# Side-chain replacements in a minibinder against an Azospirillum RepB protein

The target was the RepB plasmid partition domain-containing protein from Azospirillum.

Target sequence: MMKEAVPFVTTPRAAKRLVNVYALIRMQVEEADLISLMSPQSSSAKALVMLLAIDIGLPRAAQVLRQEMRRSPHPVRELVDDVIAKCGNHQNEVRQQMQTLGELLANIQPVPDLEQFRRWLPYVDRFSFHKPEALKTILEATVPV

Starting binder sequence: SLKNLSRKEIIKMDYKFLIKIVKNAFKASIKVAKTDEDKKDLEEFKDLGKKYGLENELKELEQ

Backbone model:
């Protein structure tokens, strides 16, 4: 289910973006990764959907979180707490979004293991650039017909 | 186990999961829609649902 994504989807437009970006990523997923994604014994699909929902709903926190997921072996909750503790005054928007992320994650059980998130980071990074040109190109590539 | 699934079965499972995402995203968007712009986006979402054969089902979810 998408119960794990619902807290991050704050508008109908964000919900549409989630569907569109997921569909785009799915077209890019290699067959071996698709098997892993669909495994009922893993949280891989849940992790991918959560990464996308966080990127759409909390984009500044999402960028920092994904960097920390690459650098650290710690569970996602600890990464969030660590980023909050390290944010300086000029990083107030990141800190506020990370605090919101931490609150929302506390209501999600279970949160996927770090390795389940890491598998999808390259795909999410490719389609989550916040430069208008990069995002516009991705959306135009998914135009139906 | 998934190791024995054919490519066709994996594609079918993936499509079913995508359908669930579309339905649940629409449900979430109904709950959060407030403005006239949000209502316009809901109509566009139902149009998106046509791509997945879900237009009527999404209309029923609004009730």
């Amino acid at each position: 289910m998408m119960k794990e994504a619902v807290p991050f989807v704050t508008t109908p437009r964000a919900a549409k973006r989630l569907v569109n970006v997921y569909a785009l990523i799915r077209m890019q997923v290699e067959e071996a990764d698709l098997i892993s994604l669909m495994s009922p014994q893993s949280s891989s699909a849940k992790a991918l959907v959560m990464l996308l929902a966080i990127d759409i709903g909390l984009p500044r926190a999402a960028q920092v979180l994904r960097q920390e997921m690459r650098r650290s072996p710690h569970p996602v909750r600890e990464l969030v707490d660590d980023v909050i503790a390290k944010c300086g005054n000029h990083q107030n928007e990141v800190r506020q979004q990370m605090q919101t992320l931490g609150e929302l994650l506390a209501n999600i059980q279970p949160v996927p293991d770090l390795e389940q998130f890491r598998r999808w980071l390259p795909y999410v990074d490719r389609f989550s650039f916040h430069k208008p040109e990069a995002l516009k190109t991705i959306l135009e590539a998914t135009v139906p017909v | 186990s998934l190791k024995n699934l054919s490519r066709k079965e994996i594609i079918k499972m993936d499509y079913k999961f995508l359908i669930k995402i579309v339905k649940n995203a629409f449900k979430a968007s109904i709950k959060v829609a407030k403005t006239d712009e949000d209502k316009k986006d809901l109509e566009e979402f139902k149009d998106l649902g046509k791509k997945y054969g879900l237009e009527n089902e999404l209309k029923e979810l609004e009730q």

All structures and binding outcomes described here were predicted by computation rather than measured.

## Trial 1

The replacements R7Y, N24T, E44R and Y52R seemed to hurt predicted binding relative to the starting sequence, which remained the working design. Binder E44 had formed a salt bridge with target K16, whereas arginine brought a positive charge close to target R13, probably causing repulsion. Binder D41 also lost its bridge to K16, and Y7 gave up the contact with target E31. Binder T24 lay against target M2, as the asparagine had.

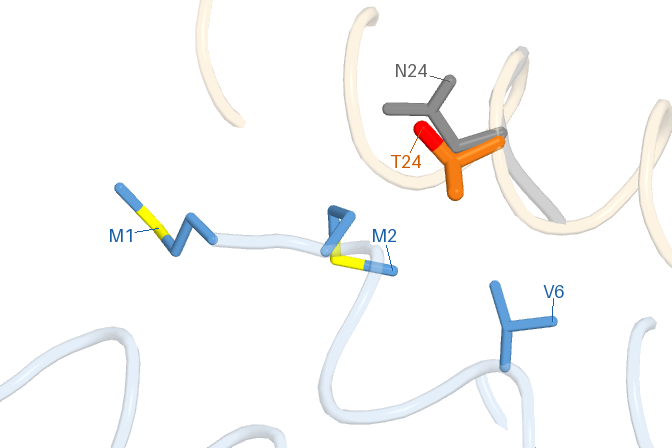
N24T beside target M1, M2 and V6, with the old side chain in gray, the new one in orange and target residues in blue. Here and below, any dashes link polar atoms that lie close in one sampled model; the text follows the consensus of the predictions, so the two can differ.

## Trial 2

The variant carrying L2F, E44K, F45Y and K51L was predicted to be a weaker binder than the working design. Charge reversal at binder position 44 again coincided with the loss of both salt bridges to target K16. This may have outweighed the broader contact of binder F2 with target M38, S39 and P40. Binder Y45 kept the partners of the phenylalanine, and position 51 stayed clear of the target.

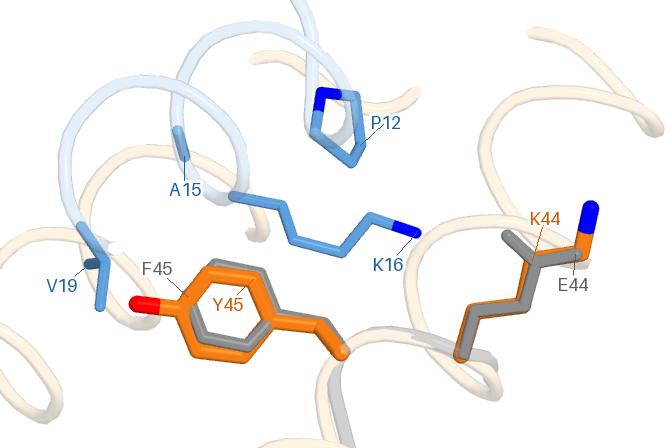
F45Y and E44K with target P12, A15, K16 and V19.

## Trial 3

The D14G, V32A, L42M and F45W variant was expected to bind far less avidly than the working design. No reliable complex emerged, so only the earlier contacts offered clues. Glycine removed a binder side chain that had paired with target R26 and rested against L34 and M38. Tryptophan may also have been too bulky for the site beside target A15 and K16.

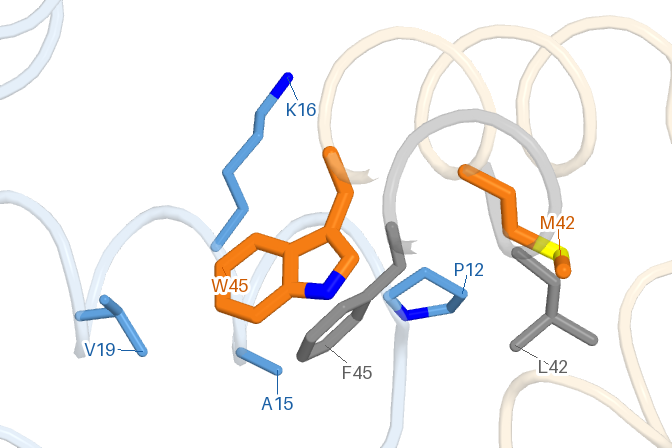
F45W and L42M near target P12, A15, K16 and V19.

## Trial 4

R7Y, S29Y, K51F and Y52I left the binder with much weaker predicted binding than the working design, and its placement on the target became uncertain. The small binder residue S29 had sat against target P12, where a tyrosine ring might not fit. Binder R7, which had contacted target E31, was also replaced, so the cause could not be isolated.

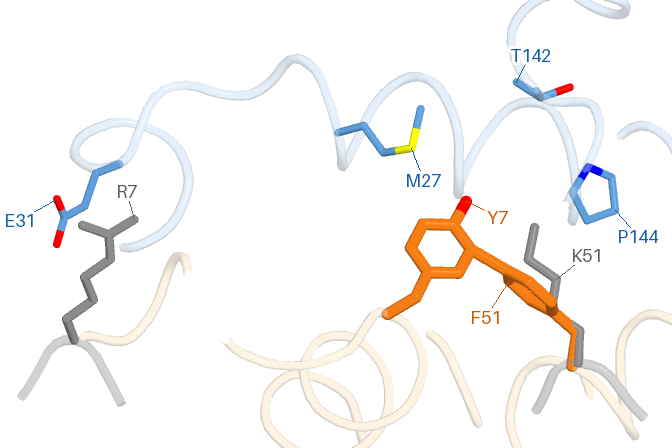
R7Y and K51F, superimposed on the earlier design's pose, with target M27, E31, T142 and P144.

## Trial 5

With L2F and K51R in place, the binder was predicted to hold the target about as well as the working design, and neither replacement was kept. Binder F2 extended a loop contact from target P40 to M38 and S39, while R51 only grazed target T142. Any benefit may have been offset as binder F17 parted from target V49 and binder I21 from target M2.

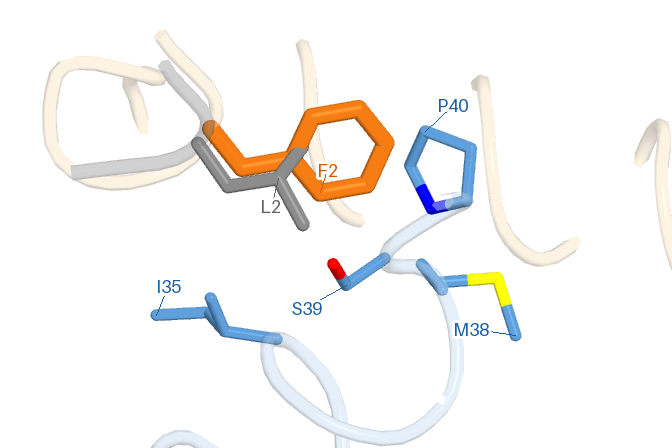
L2F with target I35, M38, S39 and P40.

## Trial 6

In terms of predicted binding, L18A with L42F was a large step backward from the working design. The variant could not be placed with confidence. Alanine shortened a binder side chain that had leaned on target Y22, and phenylalanine enlarged one beside target P12. Lost hydrophobic contact, crowding or both could have been responsible.

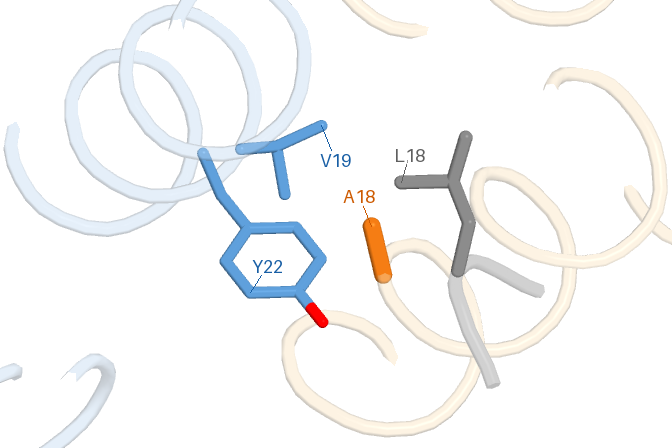
Binder L18A beside target V19 and Y22.

## Trial 7

Together, L18Y, V32S, E44R and L48G appeared to hurt computed binding severely compared with the working design. Binder Y18 reached beyond target Y22 to V19 and A23, but the other sites lost contact: G48 no longer met target V19, and S32 only brushed target T10, T11 and P12. Binder R44 again faced the like charge of target R13, and the bridge from binder D41 to target K16 disappeared. These losses could have masked any benefit from the tyrosine.

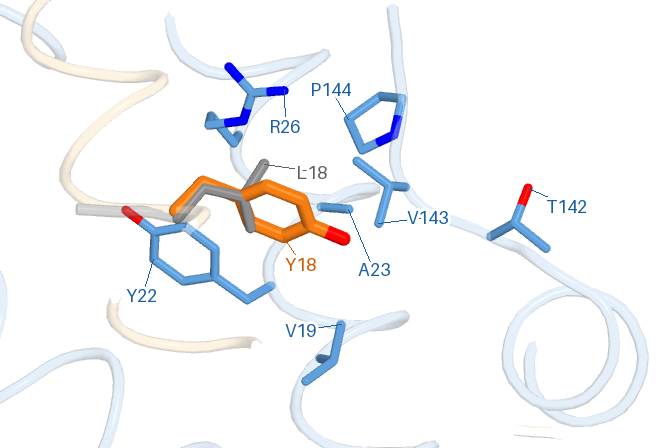
Binder L18Y with nearby target residues, including V19, Y22, A23 and R26.

## Trial 8

The M13F, N24V, S29G and D41W variant was modelled as a far weaker binder than the working design, with no dependable bound arrangement. Binder D41 had paired with both R13 and K16 of the target, which an uncharged tryptophan could not do. Glycine at position 29 may also have loosened the binder's first helix where it passed target P12.

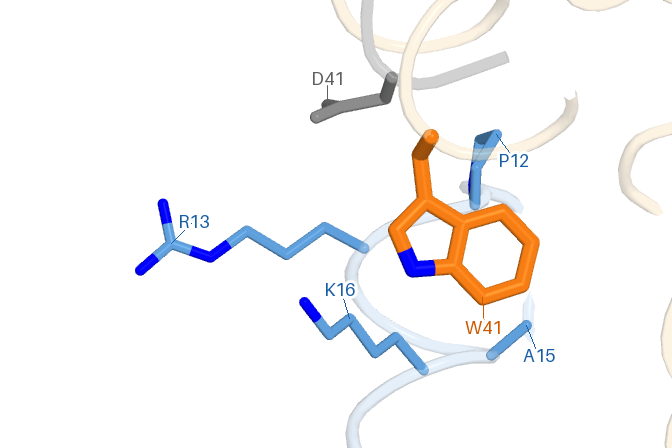
D41W with target P12, R13, A15 and K16.

## Trial 9

The Y15D and I21L variant was predicted to bind more avidly than the working design, and it took over that role. Binder Y15 had made no lasting target contact, whereas D15 formed a salt bridge with target R26. Binder L21 kept target M2 and Y22 and added V19 and V49, suggesting that the branching of leucine suited this hydrophobic patch.

Elsewhere, binder R7 gained hydrogen bonds to the backbone of target M27 and V29, and the backbone of binder I11 gained one to R26, although binder F17 lost target M38. The contributions of the two replacements could not be separated.

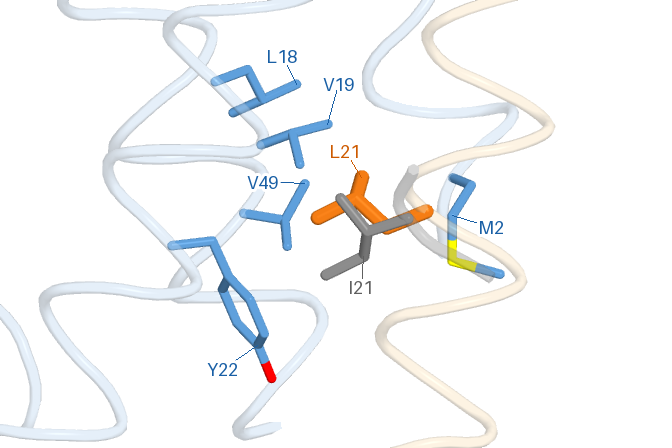
I21L among target M2, L18, V19, Y22 and V49.

## Trial 10

I10F, D14Y and D41F made the binder far weaker in prediction than the working design. Binder D14 had provided a hydrogen bond to target Y22 and a salt bridge to R26, while Y14 merely rested on target M38. Binder F41 stayed against target P12 and R13 but could not form the bridges to R13 and K16. Since binder F10 retained target L34 and M38, removal of the two carboxylates was the likelier cause.

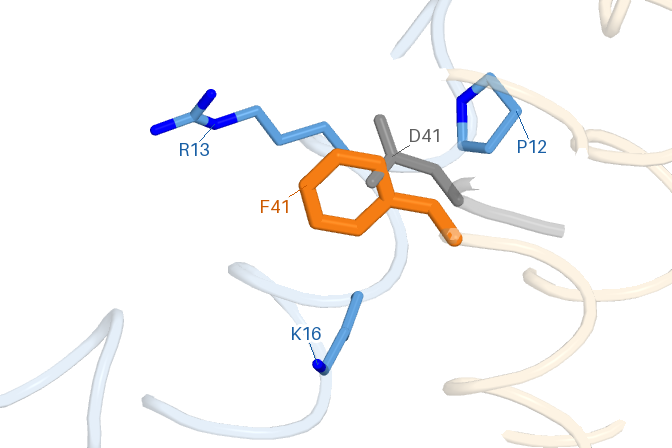
D41F beside target P12, R13 and K16.

## Trial 11

With N24Y, A25K and D41W in place, the binder was expected to bind much worse than the working design. No trustworthy pose was obtained. The acid facing target R13 and K16 was again missing, and lysine at binder position 25 introduced a charge near the nonpolar target residues A15 and V19, where burial would probably be costly.

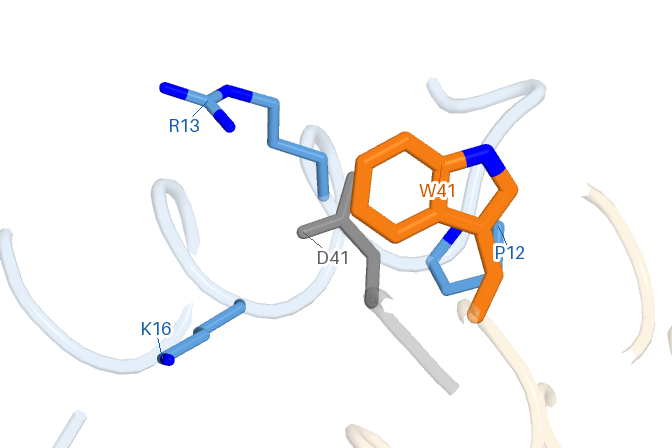
D41W with target P12, R13 and K16.

## Trial 12

For modelled binding, L21F with Y52H was a major setback from the working design. Binder F21 reached target L18 and kept V19 and V49, but lost M2 and Y22. Binder D14 also lost its hydrogen bond to Y22, and binder I11 came away from target M27 and L34. Position 52 touched the target only lightly before and after, so the larger ring at 21 may have displaced the first helix.

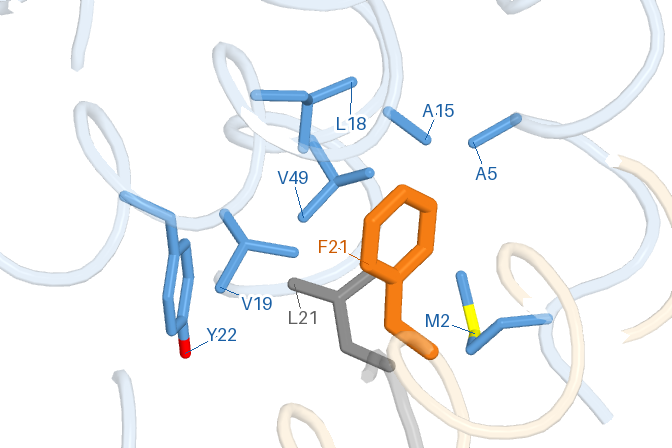
L21F among target residues including M2, L18, V19, Y22 and V49.

## Trial 13

D14E, L21F and Y52F seemed to damage predicted binding greatly relative to the working design. Binder E14 kept the negative charge but scarcely reached target R26 and made no hydrogen bond to Y22, suggesting that side-chain length mattered. Binder F21 again lost Y22, and the hydrogen bonds gained by binder R7 and I11 in trial 9 disappeared. Closer packing of binder F52 against target V19 and A23 did not compensate.

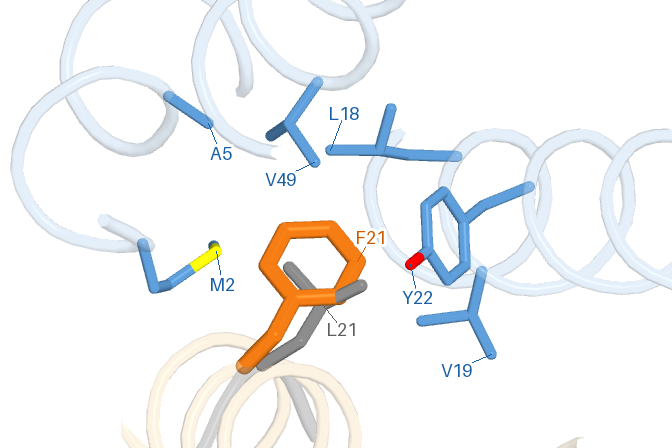
L21F with target M2, A5, L18, V19, Y22 and V49.

## Trial 14

The L18Y, A25L, F45I and L48I variant was computed to be a stronger binder than the working design, and all four replacements were carried forward. Binder Y18 spread across target V19, Y22, A23 and R26 and formed a hydrogen bond to the V19 backbone. Binder L25 reached target V9 and L18, plausibly filling space that alanine had left open.

Binder I45 preserved the contacts with target A15 and K16, and I48 only skimmed target V19 and N20. Positions 18 and 25 were thus the likeliest sources of the gain. L18Y had also been present in trial 7, showing how much an outcome could depend on the accompanying replacements.

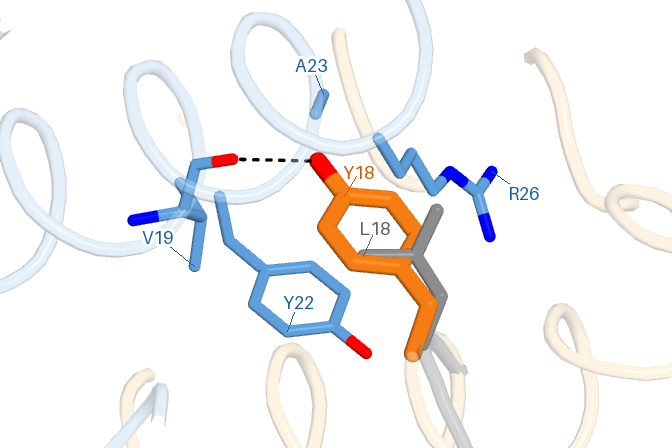
Binder L18Y with target V19, Y22, A23 and R26.

## Trial 15

The D41N, E44L and Y52R variant was expected to bind much less avidly than the working design. Binder N41 formed a hydrogen bond with target K16, and L44 still lay against that lysine, but the salt bridges from both positions were gone. Binder Y52, which by now had a hydrogen bond to target R26, gave way to a like charge beside it. Charge complementarity therefore probably suffered at both basic sites.

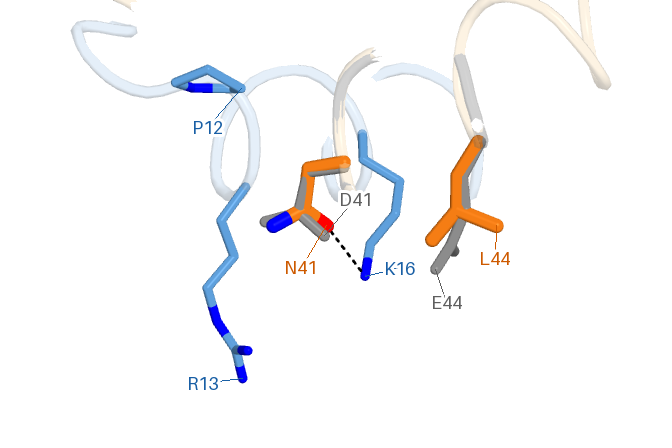
D41N and E44L with target P12, R13 and K16.

## Trial 16

I10L, V22I and E44D left the binder with stronger predicted binding, and this variant became the working design. Binder L10 kept target L34 and exchanged M38 for I35. Binder I22 remained on target V19, and D44 retained the salt bridge to target K16, while binder F17 lost target S42 and K46. Each replacement preserved the chemistry of its site, and the contacts did not clearly explain the gain.

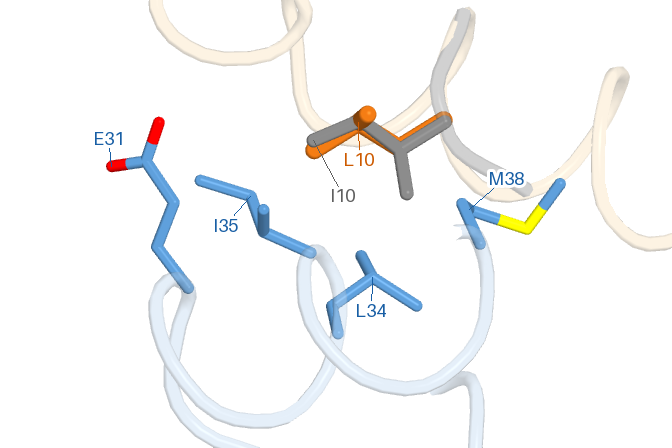
I10L with target E31, L34, I35 and M38.

## Trial 17

With I22L and S29P in place, the modelled binder plausibly bound worse than the working design. Binder L22 still met target V19, and P29 contacted target T11 as well as P12. However, binder E37 lost its salt bridge to target R13, and binder I48 lost V19. Proline lacks the backbone amide hydrogen used in helical bonding and may have distorted the first helix.

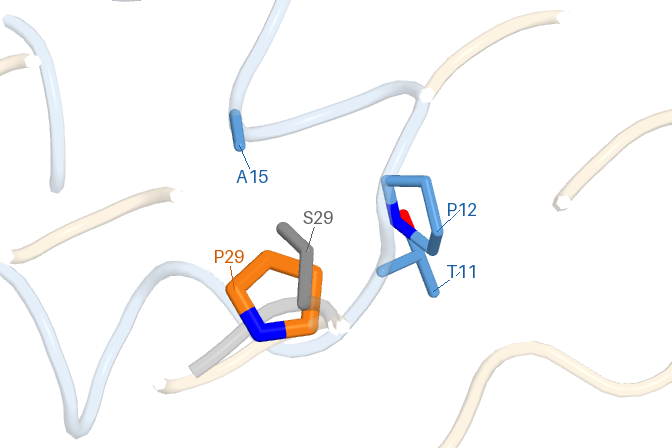
S29P beside target T11, P12 and A15.

## Trial 18

In predicted binding, D14S with Y18E was a step backward from the working design. Target R26 remained engaged, through a hydrogen bond from binder S14 and a salt bridge from binder E18. The hydrogen bonds to target Y22 and the V19 backbone were lost, however, along with the packing of the tyrosine ring on V19. Moving the acid along the helix apparently could not replace those interactions.

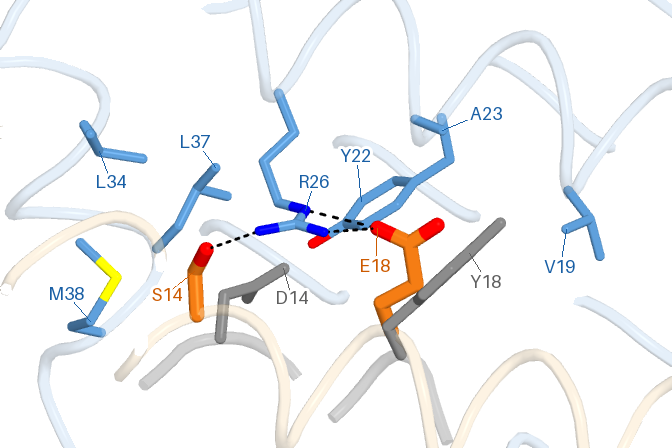
Y18E and D14S with target residues including V19, Y22, R26 and M38.

## Trial 19

L2N, I11Y, D14R and D44E seemed to weaken computed binding sharply relative to the working design. Binder R14 placed a positive charge beside target R26, probably turning attraction into repulsion. Binder Y11 kept only target L34, and binder N2 lost target I35. Binder R7 gained a salt bridge to target E31 but lost its hydrogen bonds to the target backbone. Binder E44 maintained the bridge to target K16.

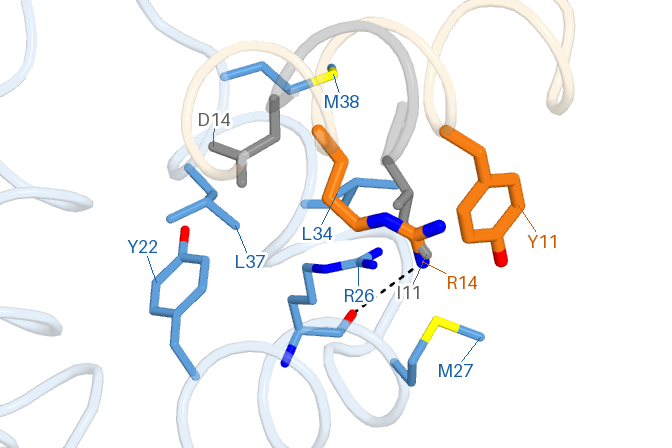
D14R and I11Y with target Y22, R26, M27, L34, L37 and M38.

## Final design and the preferences of the target

The best design was that of trial 16, which carried I10L, Y15D, L18Y, I21L, V22I, A25L, E44D, F45I and L48I. It was predicted to bind far better than the starting sequence, and its interface was modelled with confidence.

Final binder sequence: SLKNLSRKELIKMDDKFYIKLIKNLFKASIKVAKTDEDKKDLEDIKDIGKKYGLENELKELEQ

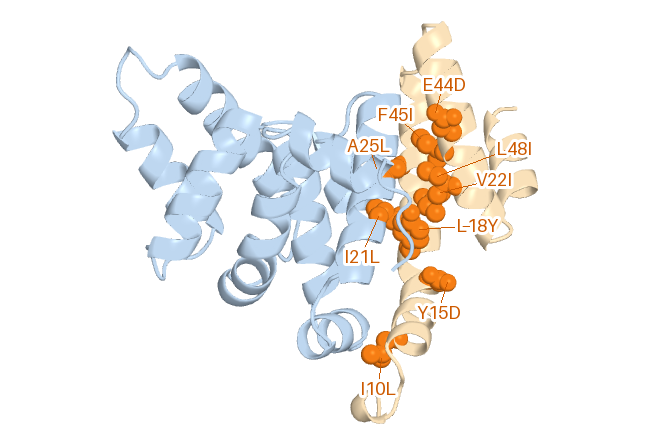
The final complex, with the target in pale blue, the binder in pale orange and side chains differing from the start as orange spheres.

The predictions favored acidic side chains opposite two basic sites on the target. At target R26, binder D14 and D15 formed salt bridges and Y52 added a hydrogen bond, with D14 also bonding to target Y22. At target R13 and K16, the partners were binder E37, D41 and D44 on the second helix.

On the neighboring hydrophobic surface, the favored binder residues were phenylalanine at 17 and leucine at 21 against target M2, Y22 and V49, leucine at 25 against target V9 and L18, and isoleucines at 22 and 48 against target V19. Tyrosine at binder position 18 combined broad packing with a hydrogen bond to the target backbone. Binder L10, I11 and M13 covered target L34, I35 and M38, while binder R7 bonded to the backbone of target M27 and V29.

The predictions disfavored variants that replaced binder D14 or D41, placed positive charge at 14, 44 or 52, put phenylalanine at 21, or exchanged S29 for tyrosine, glycine or proline. Because every trial combined replacements, these preferences for individual positions remained inferences. Overall, the predictions favored keeping the acids paired and fitting hydrophobic side chains to the space between them.